Interviewer: The target is a retrotransposon gag domain-containing protein from Fasciola hepatica: MRLGQSANKPTPVSLPVPDKFDIGDNFDMWEARVRPYFELREPGHRRYTLLSLLGQDAFTLVHQEIPEGKVSEEAFSILRKILTPQKTMSELRDEFRYRTQKSGEGVRQYSVELEKIARQALVGYDPLMREMLTLHRFIDGVNSAAV

The starting antibody Fv is: VH: QVQLVQSGAEVKKPGSSVKVSCKASGGSNSRAPTSWVRQAPGQGLEWMGWIVIFLGTANYAQKFQGRVIITADESSNTAYMELNSLKSEDTAVYYCAKDLVDDNSGGLYTSGQALDIWGQGTMVTVSS VL: DIVLTQTPLSLPVSLGDQASISCRSSQSLDDSNAYSSFHWYLQKPGQSPKLLIYKVSNRASGVPDRFSGSGSGTDFTLKISRVEAEDLGVYFCSQVTYKFYSTFGAGTKLELK

Modelled complex:
């Protein structure tokens, strides 16, 4: 919202509003269209601009991962990592479904690793539902009597 | 457009088991929870549990813990409810139902929402 | 477990009457830290139950505006402003707790006379 009170700024270049990113879209193509539009925005409005260009499922995955305040160009690296997983949705589901506590893995470490998997596998679930589903997997996967 | 089609009626003897299927058609999302609810003749509704077909994760009512097994086949978008050690008081119509995806929650999947779409019901009769 | 108590269990009416069905919860459903949801269903003879009102007061798709729900805490009410023949059947209240556990009331039979 803020522009400086400078009277001598050039008129900004008007660019078409990019399409929203949906899960499964070509991230490279979307990024190429979004970067010029993003760079024209005030630094304090860049987070909002970026998030507003995400479809619902994509927004759900990333909104907690993009820092509050001014957003750097590293935001696109974060988005790419989250929104273009190296694994298919079936692979992510199976990794989540079958992830048990590994030999030598602490309970806290297991919880952290399971949560990382859940962020991608449980896309579209609200935070409480994701937490509940993750808790179910965690309880079933902990080696309770691994003596 | 979404429909839940259940397997046919069954007659069972006491002590046996029954497994009822519930297949979603018309593009139902396997990530939305599917519940099982039963109704004895002339009686009210009794919630048994739910499953997220996508994950195979099930949650059970305490009354049925240990006797009911809810499973899923994600590839066919089908949920199953198996009830073991049947007694005459288990005679009921067994329903599956899908949770409502509420627009006010931004389209996010949550468990325990209202049961929007119901199967036709499967009558299970337990008699000697 | 949360128990839902419906009153009355039987509600005789004439067509065109206003009808009111009450459901009382054994525990308050106003929990600031939990998903507490309250719903109403209608089951007509020989049919599966059908969602009528969700989250206390929201009408499900295709439900006429003569149906309204209200309430909070432990007390919930379903009202029908003008009963029609298609409204006859058994009405169930339902709740879902923070732990995603559901219960149903015993039902209220809305019937002629």
């Amino acid at each position: 919202m803020r522009l400086g009170q400078s009277a001598n700024k050039p008129t900004p270049v008007s660019l078409p509003v990019p399409d929203k990113f949906d899960i499964g879209d070509n991230f490279d193509m979307w990024e190429a269209r979004v970067r010029p539009y993003f760079e024209l925005r005030e630094p304090g409005h860049r987070r909002y601009t970026l998030l507003s260009l995400l479809g619902q499922d994509a927004f759900t995955l990333v909104h907690q991962e993009i820092p509050e305040g001014k957003v750097s160009e590293e935001a696109f690296s974060i988005l790419r990592k989250i929104l273009t997983p190296q694994k298919t949705m079936s692979e992510l589901r199976d990794e989540f479904r079958y992830r048990t506590q590994k030999s030598g893995e602490g309970v806290r470490q297991y919880s952290v690793e399971l949560e990382k998997i859940a962020r991608q596998a449980l896309v579209g679930y609200d935070p409480l539902m994701r937490e509940m589903l993750t808790l179910h997997r965690f309880i079933d996967g902990v080696n309770s009597a691994a003596v | 457009q979404v429909q839940l089609v259940q397997s046919g009626a069954e007659v069972k003897k006491p002590g046996s088991s029954v497994k009822v299927s519930c297949k979603a058609s018309g593009g139902s999302n396997s990530r939305a929870p599917t519940s099982w609810v039963r109704q004895a003749p002339g009686q009210g509704l009794e919630w048994m549990g739910w499953i997220v077909i996508f994950l195979g994760t099930a949650n059970y009512a305490q009354k049925f813990q240990g006797r009911v097994i809810i499973t899923a086949d994600e590839s066919s978008n089908t949920a199953y409810m198996e009830l073991n050690s049947l007694k005459s008081e288990d005679t009921a119509v067994y329903y599956c139902a899908k949770d409502l995806v509420d627009d006010n929650s931004g389209g996010l999947y949550t468990s325990g929402q209202a049961l929007d779409i119901w199967g036709q019901g499967t009558m299970v009769t337990v008699s000697s | 477990d949360i128990v839902l108590t419906q009153t009355p269990l039987s509600l005789p009416v004439s067509l065109g009457d206003q009808a009111s069905i009450s459901c009382r919860s054994s525990q308050s459903l106003d929990d600031s830290n939990a998903y507490s949801s309250f719903h109403w269903y209608l089951q007509k003879p020989g049919q599966s139950p059908k969602l009528l009102i969700y989250k206390v007061s929201n009408r499900a798709s295709g439900v006429p505006d003569r149906f309204s729900g209200s309430g909070s805490g432990t007390d919930f009410t379903l009202k029908i402003s003008r009963v029609e023949a298609e409204d006859l059947g058994v009405y169930f209240c339902s709740q879902v707790t923070y732990k995603f556990y559901s219960t149903f009331g015993a039902g209220t039979k809305l019937e002629l006379k």

Where do they meet?

Designer: On several target helices and a loop from Val123 to Asp126. Antibody residues carry HC or LC, for heavy or light chain; the rest are the target's, and each chain is numbered sequentially. CDR-H2 covers a largely hydrophobic patch around Phe96 and Leu133, while HC Arg31 and CDR-H3 hydrogen-bond to the loop. All structures and binding effects here are computed, not measured.

Interviewer: What does the first round, HC L55G + HC S111R, do?

Designer: It brings a large predicted loss. HC Leu55 lies against Phe96, Leu122 and Leu133, and HC Ser111 against Met129. The variant cannot be placed reliably, so lost hydrophobic packing and crowding by arginine are only guesses. The start remains the current lead.

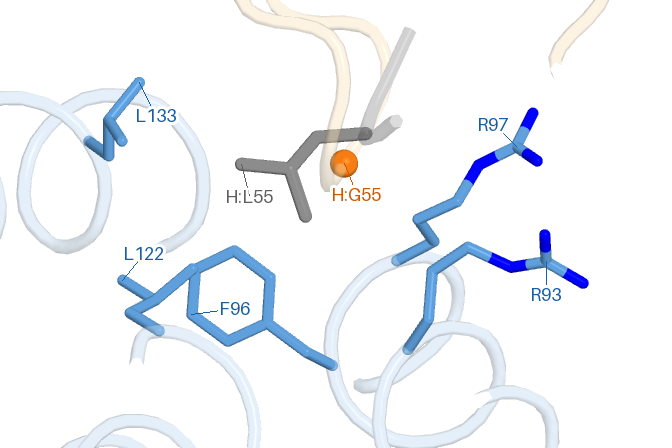
HC L55G overlaid on the earlier pose near Phe96, Leu122 and Leu133, with the old side chain gray, the new orange and target residues blue. In every panel, a dashed line is a polar contact in that particular model; only those that persist from model to model count as bonds in the text.

Interviewer: And HC G107Y + LC T97S?

Designer: The pair is predicted to boost binding and becomes the current lead. Where glycine had no stable contact, HC Tyr107 spreads over Gln64, Tyr125, Asp126 and Pro127. HC Ser111 also gains hydrogen bonds to Asp126. LC 97 has no lasting contact either way, so the added aromatic surface is the likelier cause, though it isn't tested alone.

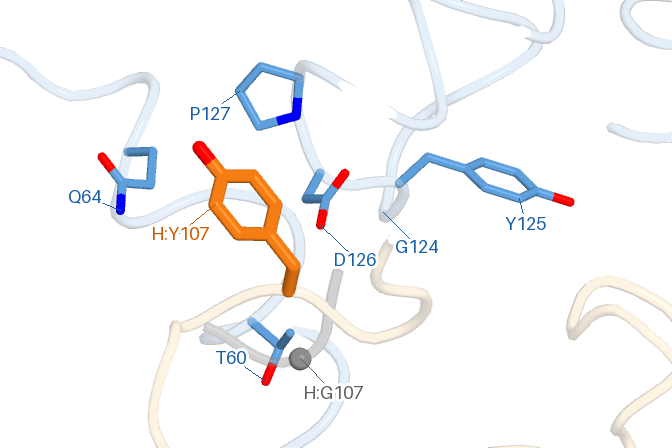
HC G107Y near Gln64, Tyr125, Asp126 and Pro127, with the old binder overlaid on the new pose.

Interviewer: What about HC V52I + HC T110S?

Designer: Predicted binding is essentially unchanged. Isoleucine turns valine's glancing contact with Tyr125 and Leu133 into fuller packing, while HC 110 still only grazes Asp126 and Met129. These conservative swaps seem tolerated, but neither is kept.

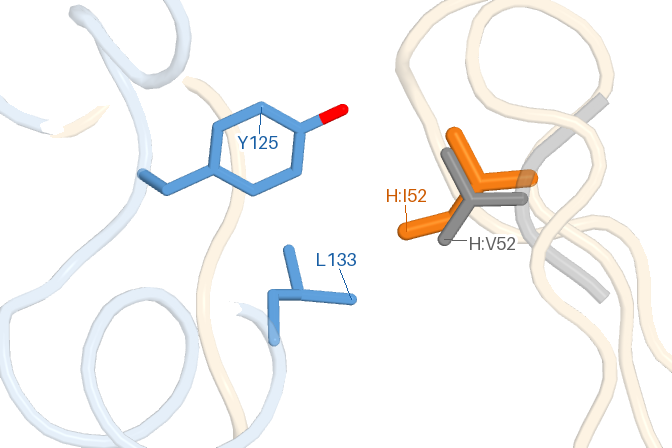
HC V52I beside Tyr125 and Leu133.

Interviewer: How does HC Q113L + LC F100L fare?

Designer: It is more likely to bind, by the model, and both edits carry forward. LC Leu100 covers Leu128, Met129 and Met132 as phenylalanine did, and HC 113 still just brushes Met129. HC Trp50 picks up Met129, though HC Phe54 loses Met89. Leucines may suit this greasy surface, but the contacts don't clearly explain the gain.

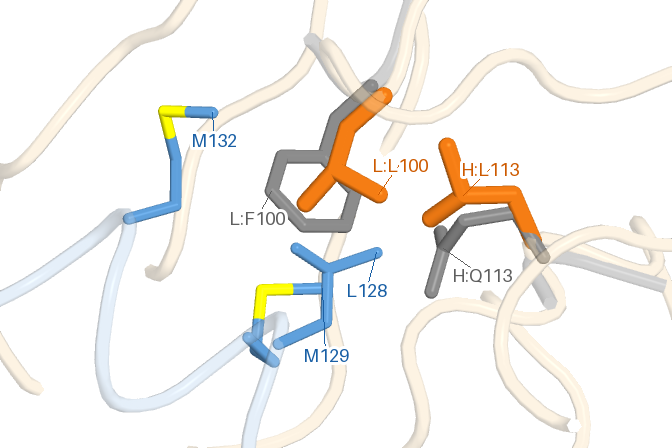
LC F100L and HC Q113L near Leu128, Met129 and Met132.

Interviewer: And HC L55V + HC T57I + LC Y98Q?

Designer: That is a predicted gain, and the current lead takes all three. HC Val55 keeps Phe96, gives up Leu122 and Leu133, and rests against Arg97. HC Ile57 adds Phe96 to threonine's contacts with Leu133 and His136. HC Val52 settles onto Leu133, HC Phe54 recovers Met89, and LC 98 stays peripheral. Replacing threonine's hydroxyl with hydrocarbon plausibly suits the patch, although the credit can't be divided.

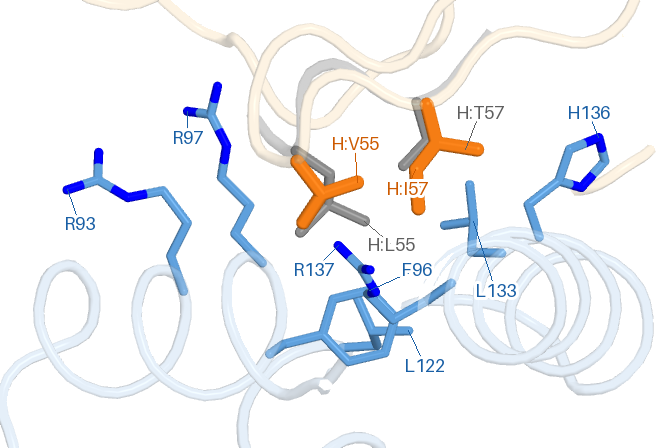
HC L55V and HC T57I among Phe96, Arg97, Leu133 and His136.

Interviewer: What happens with HC I57F + HC S111M?

Designer: Predicted binding diminishes sharply, so both are dropped. HC Phe57 trades Phe96 for Met132, and HC Trp50 and HC Val52 both lose Leu133. HC Met111 reaches Met129 but forfeits serine's hydrogen bonds to Asp126. The ring may disturb neighboring packing, and methionine has no hydroxyl to offer the carboxylate.

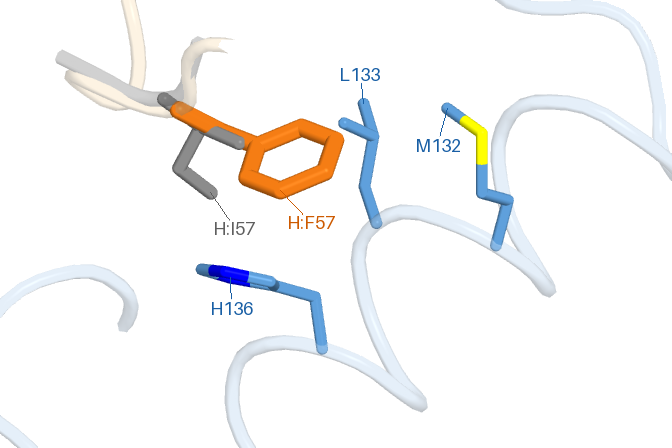
HC I57F near Met132, Leu133 and His136, with the old binder overlaid on the new pose.

Interviewer: And HC R31K + HC F54H?

Designer: By the model, it is less likely to bind, and the current lead stays. Lysine keeps packing on Tyr125 but exchanges the backbone hydrogen bond there for a bond to Val123's backbone. Histidine retains Arg93 and hydrogen-bonds to Tyr125, but leaves Met89. The antibody shifts, and HC Tyr109 loses Gly124. The new polar contacts apparently don't compensate.

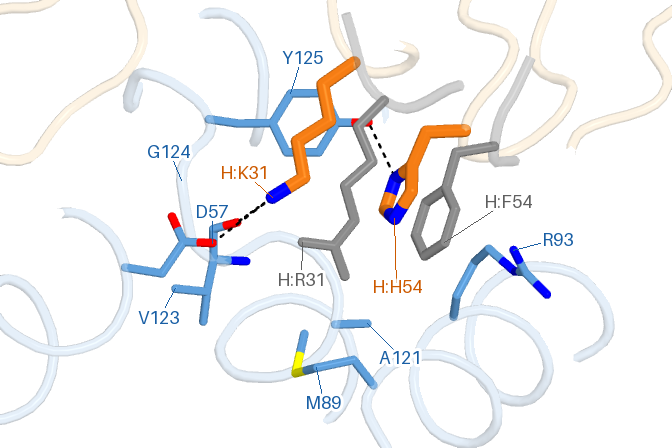
HC F54H and HC R31K near Met89, Arg93, Val123 and Tyr125.

Interviewer: What comes of HC I53D + HC F54M + HC T110P?

Designer: A predicted loss, so none is kept. HC Met54 holds Arg93 but lacks phenylalanine's contact with Met89. HC 53 remains marginal to Arg97, forming no salt bridge, and HC 110 stays marginal too. The missing ring could matter, as could the added charge or proline's backbone constraint.

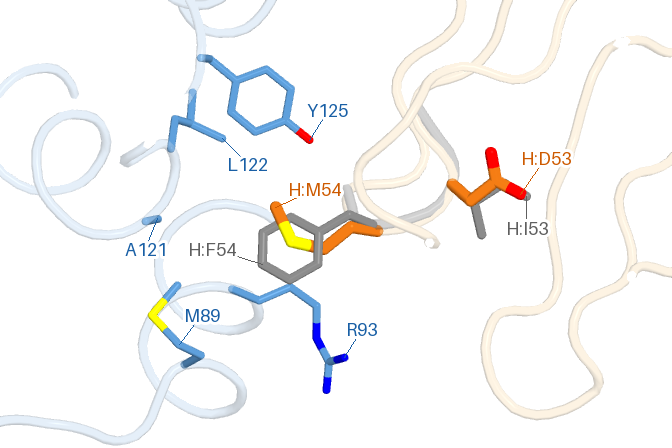
HC F54M and HC I53D near Met89, Arg93 and Tyr125.

Interviewer: How about HC R31W + HC S111Y?

Designer: The predicted loss is large, and the current lead is unchanged. Tryptophan preserves arginine's Tyr125 contacts and adds Met89 and Gly124. HC Tyr111 keeps Leu128 but loses both kinds of hydrogen bond to Asp126. Its hydroxyl probably sits too far out to replace serine's.

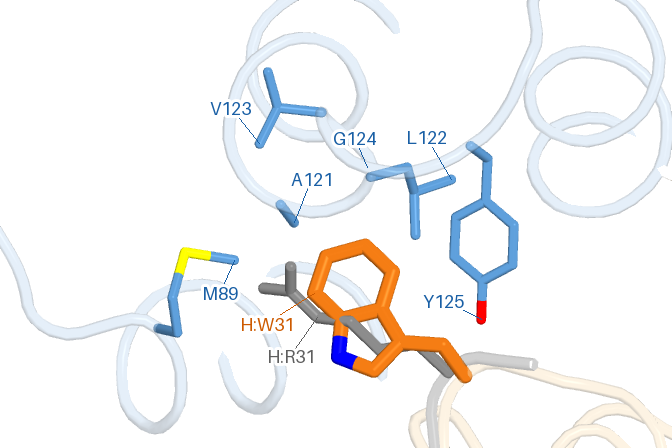
HC R31W beside Met89, Gly124 and Tyr125.

Interviewer: And HC N59D + LC Y35T?

Designer: The model sees little difference, and neither is adopted. Asparagine only skims His136, whereas HC Asp59 hydrogen-bonds and packs there. LC Thr35 gives up tyrosine's packing on Pro127 and Leu128, and HC Trp50 swaps Met129 and Met132 for His136. The effects may cancel, or each may be small.

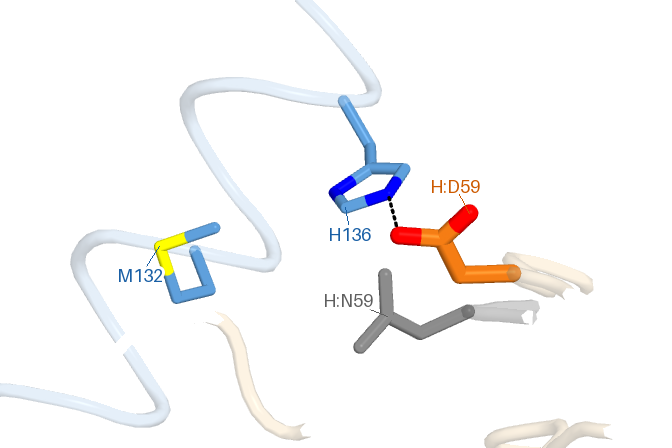
HC N59D near Met132 and His136.

Interviewer: What does HC R31F + HC I57M + HC N59Y do?

Designer: It is far less likely to bind, by the model, and is set aside. HC Phe31 keeps the Tyr125 contacts, but HC Met57 loses Phe96. HC Tyr59 reaches Met132, hydrogen-bonding to its backbone, while HC Trp50 loses that residue and the pose moves. The tyrosine may be competing with existing packing.

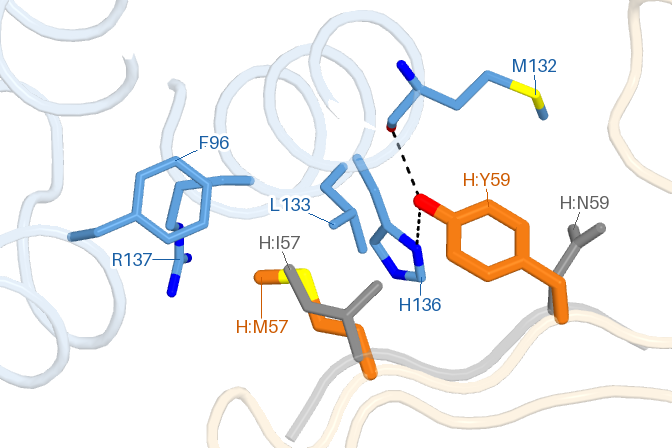
HC I57M and HC N59Y near Phe96, Met132, Leu133 and His136.

Interviewer: And HC G106Y + LC K99Y?

Designer: These are predicted to diminish binding and aren't retained. Glycine grazes His63, whereas HC Tyr106 finds no stable partner. LC 99 stays at the edge of Met132. The contacts explain little; perhaps CDR-H3 needs glycine's flexibility here.

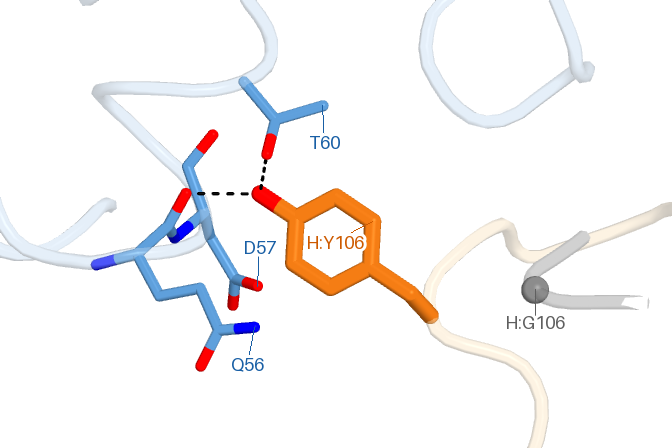
HC G106Y near Gln56, Asp57 and Thr60, with the old binder overlaid on the new pose.

Interviewer: What about HC F54D + HC Y109H?

Designer: A steep predicted loss leaves the current lead in place. Aspartate replaces packing on Met89 and Arg93 with a salt bridge to Arg93 and hydrogen bonds to Arg97 and Tyr125. HC His109 loses tyrosine's backbone bonds to Gly124 and Asp126 and its packing on Gly124 and Tyr125. HC Arg31, HC Tyr107 and HC Ser111 also lose loop contacts. An exposed salt bridge may be poor compensation, since charged groups must shed water to pair.

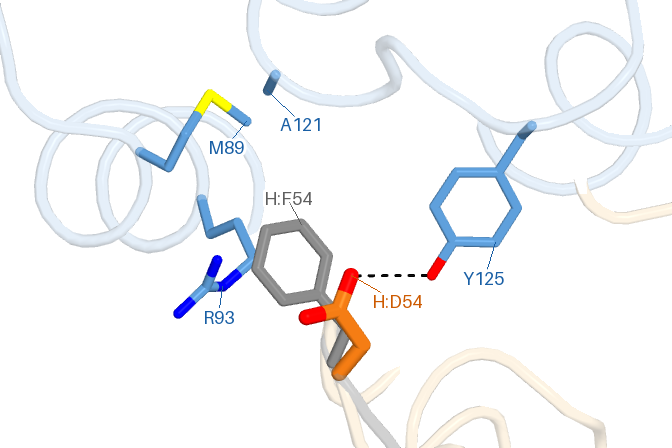
HC F54D near Met89, Arg93 and Tyr125.

Interviewer: And HC R31I + HC V55I?

Designer: The pair is predicted to diminish binding greatly and is discarded. HC Ile31 keeps Tyr125 and adds Arg93, whose salt bridge to HC Glu74 disappears. HC Ile55 trades Arg97 for Leu133, while HC Ile57 loses Phe96 and HC Phe54 loses Met89. Either edit could be unsettling its neighbors.

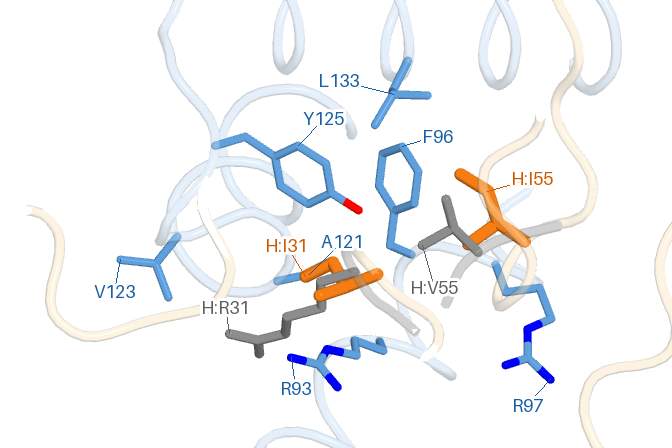
HC V55I and HC R31I near Arg93, Phe96, Tyr125 and Leu133.

Interviewer: How does HC G56M + HC Y109V turn out?

Designer: Predicted binding holds about level, so the current lead stands. Methionine packs against Arg97, which glycine hardly reached, while HC Val109 loses all of tyrosine's stable contacts with the target loop. Either methionine compensates or HC Tyr109 matters less than its contacts suggest, which also cautions against blaming HC Y109H alone for the earlier loss.

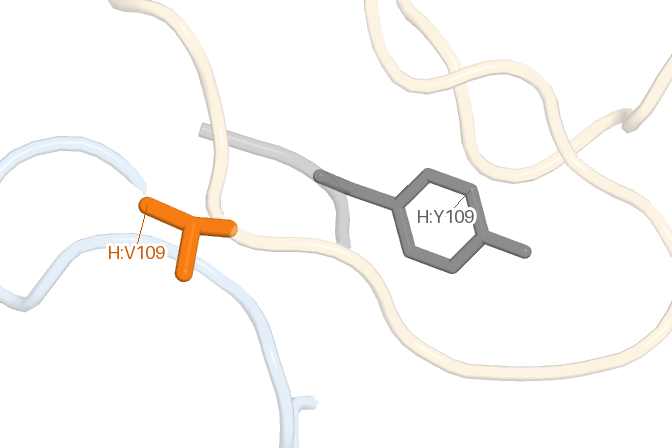
HC Y109V, with the old binder overlaid on the new pose and no target residue close enough to draw.

Interviewer: Which design is best overall?

Designer: The one from round five, carrying HC L55V + HC T57I + HC G107Y + HC Q113L + LC T97S + LC Y98Q + LC F100L. It shows a large predicted gain over the start, with a confidently modelled interface.

Its sequence is: VH: QVQLVQSGAEVKKPGSSVKVSCKASGGSNSRAPTSWVRQAPGQGLEWMGWIVIFVGIANYAQKFQGRVIITADESSNTAYMELNSLKSEDTAVYYCAKDLVDDNSGYLYTSGLALDIWGQGTMVTVSS VL: DIVLTQTPLSLPVSLGDQASISCRSSQSLDDSNAYSSFHWYLQKPGQSPKLLIYKVSNRASGVPDRFSGSGSGTDFTLKISRVEAEDLGVYFCSQVSQKLYSTFGAGTKLELK

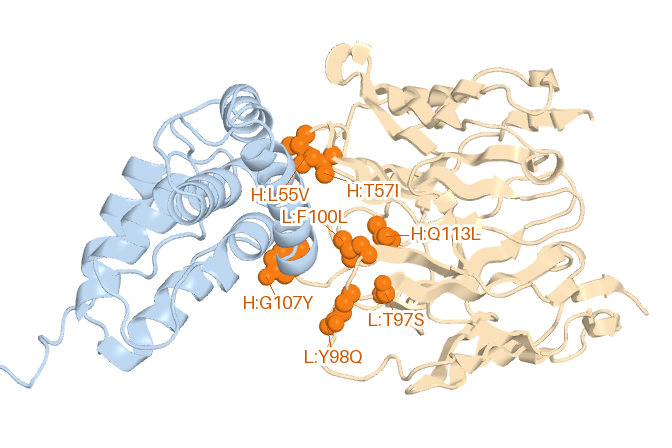
The whole final complex, with the target pale blue, the binder pale orange and side chains that differ from the start as orange spheres.

Interviewer: So what does this target want from a binder?

Designer: The predictions favor close hydrophobic packing on the helices and hydrogen bonds along the loop. That means HC Val55 and HC Ile57 on Phe96, HC Trp50 and HC Val52 on Leu133, and LC Leu100 over Leu128, Met129 and Met132. They favor aromatic HC Phe54 against Met89 and Arg93, with HC Glu74 pairing with that arginine. At the loop, they favor a ring at HC 107, arginine at HC 31, and small, polar HC Ser111 bonding to Asp126.

They disfavor bulk at HC 111, phenylalanine or methionine at HC 57, and replacing HC Arg31 or HC Phe54. Every such variant is a predicted loss, even with new contacts, though each carries other edits, so no single position's role is proven.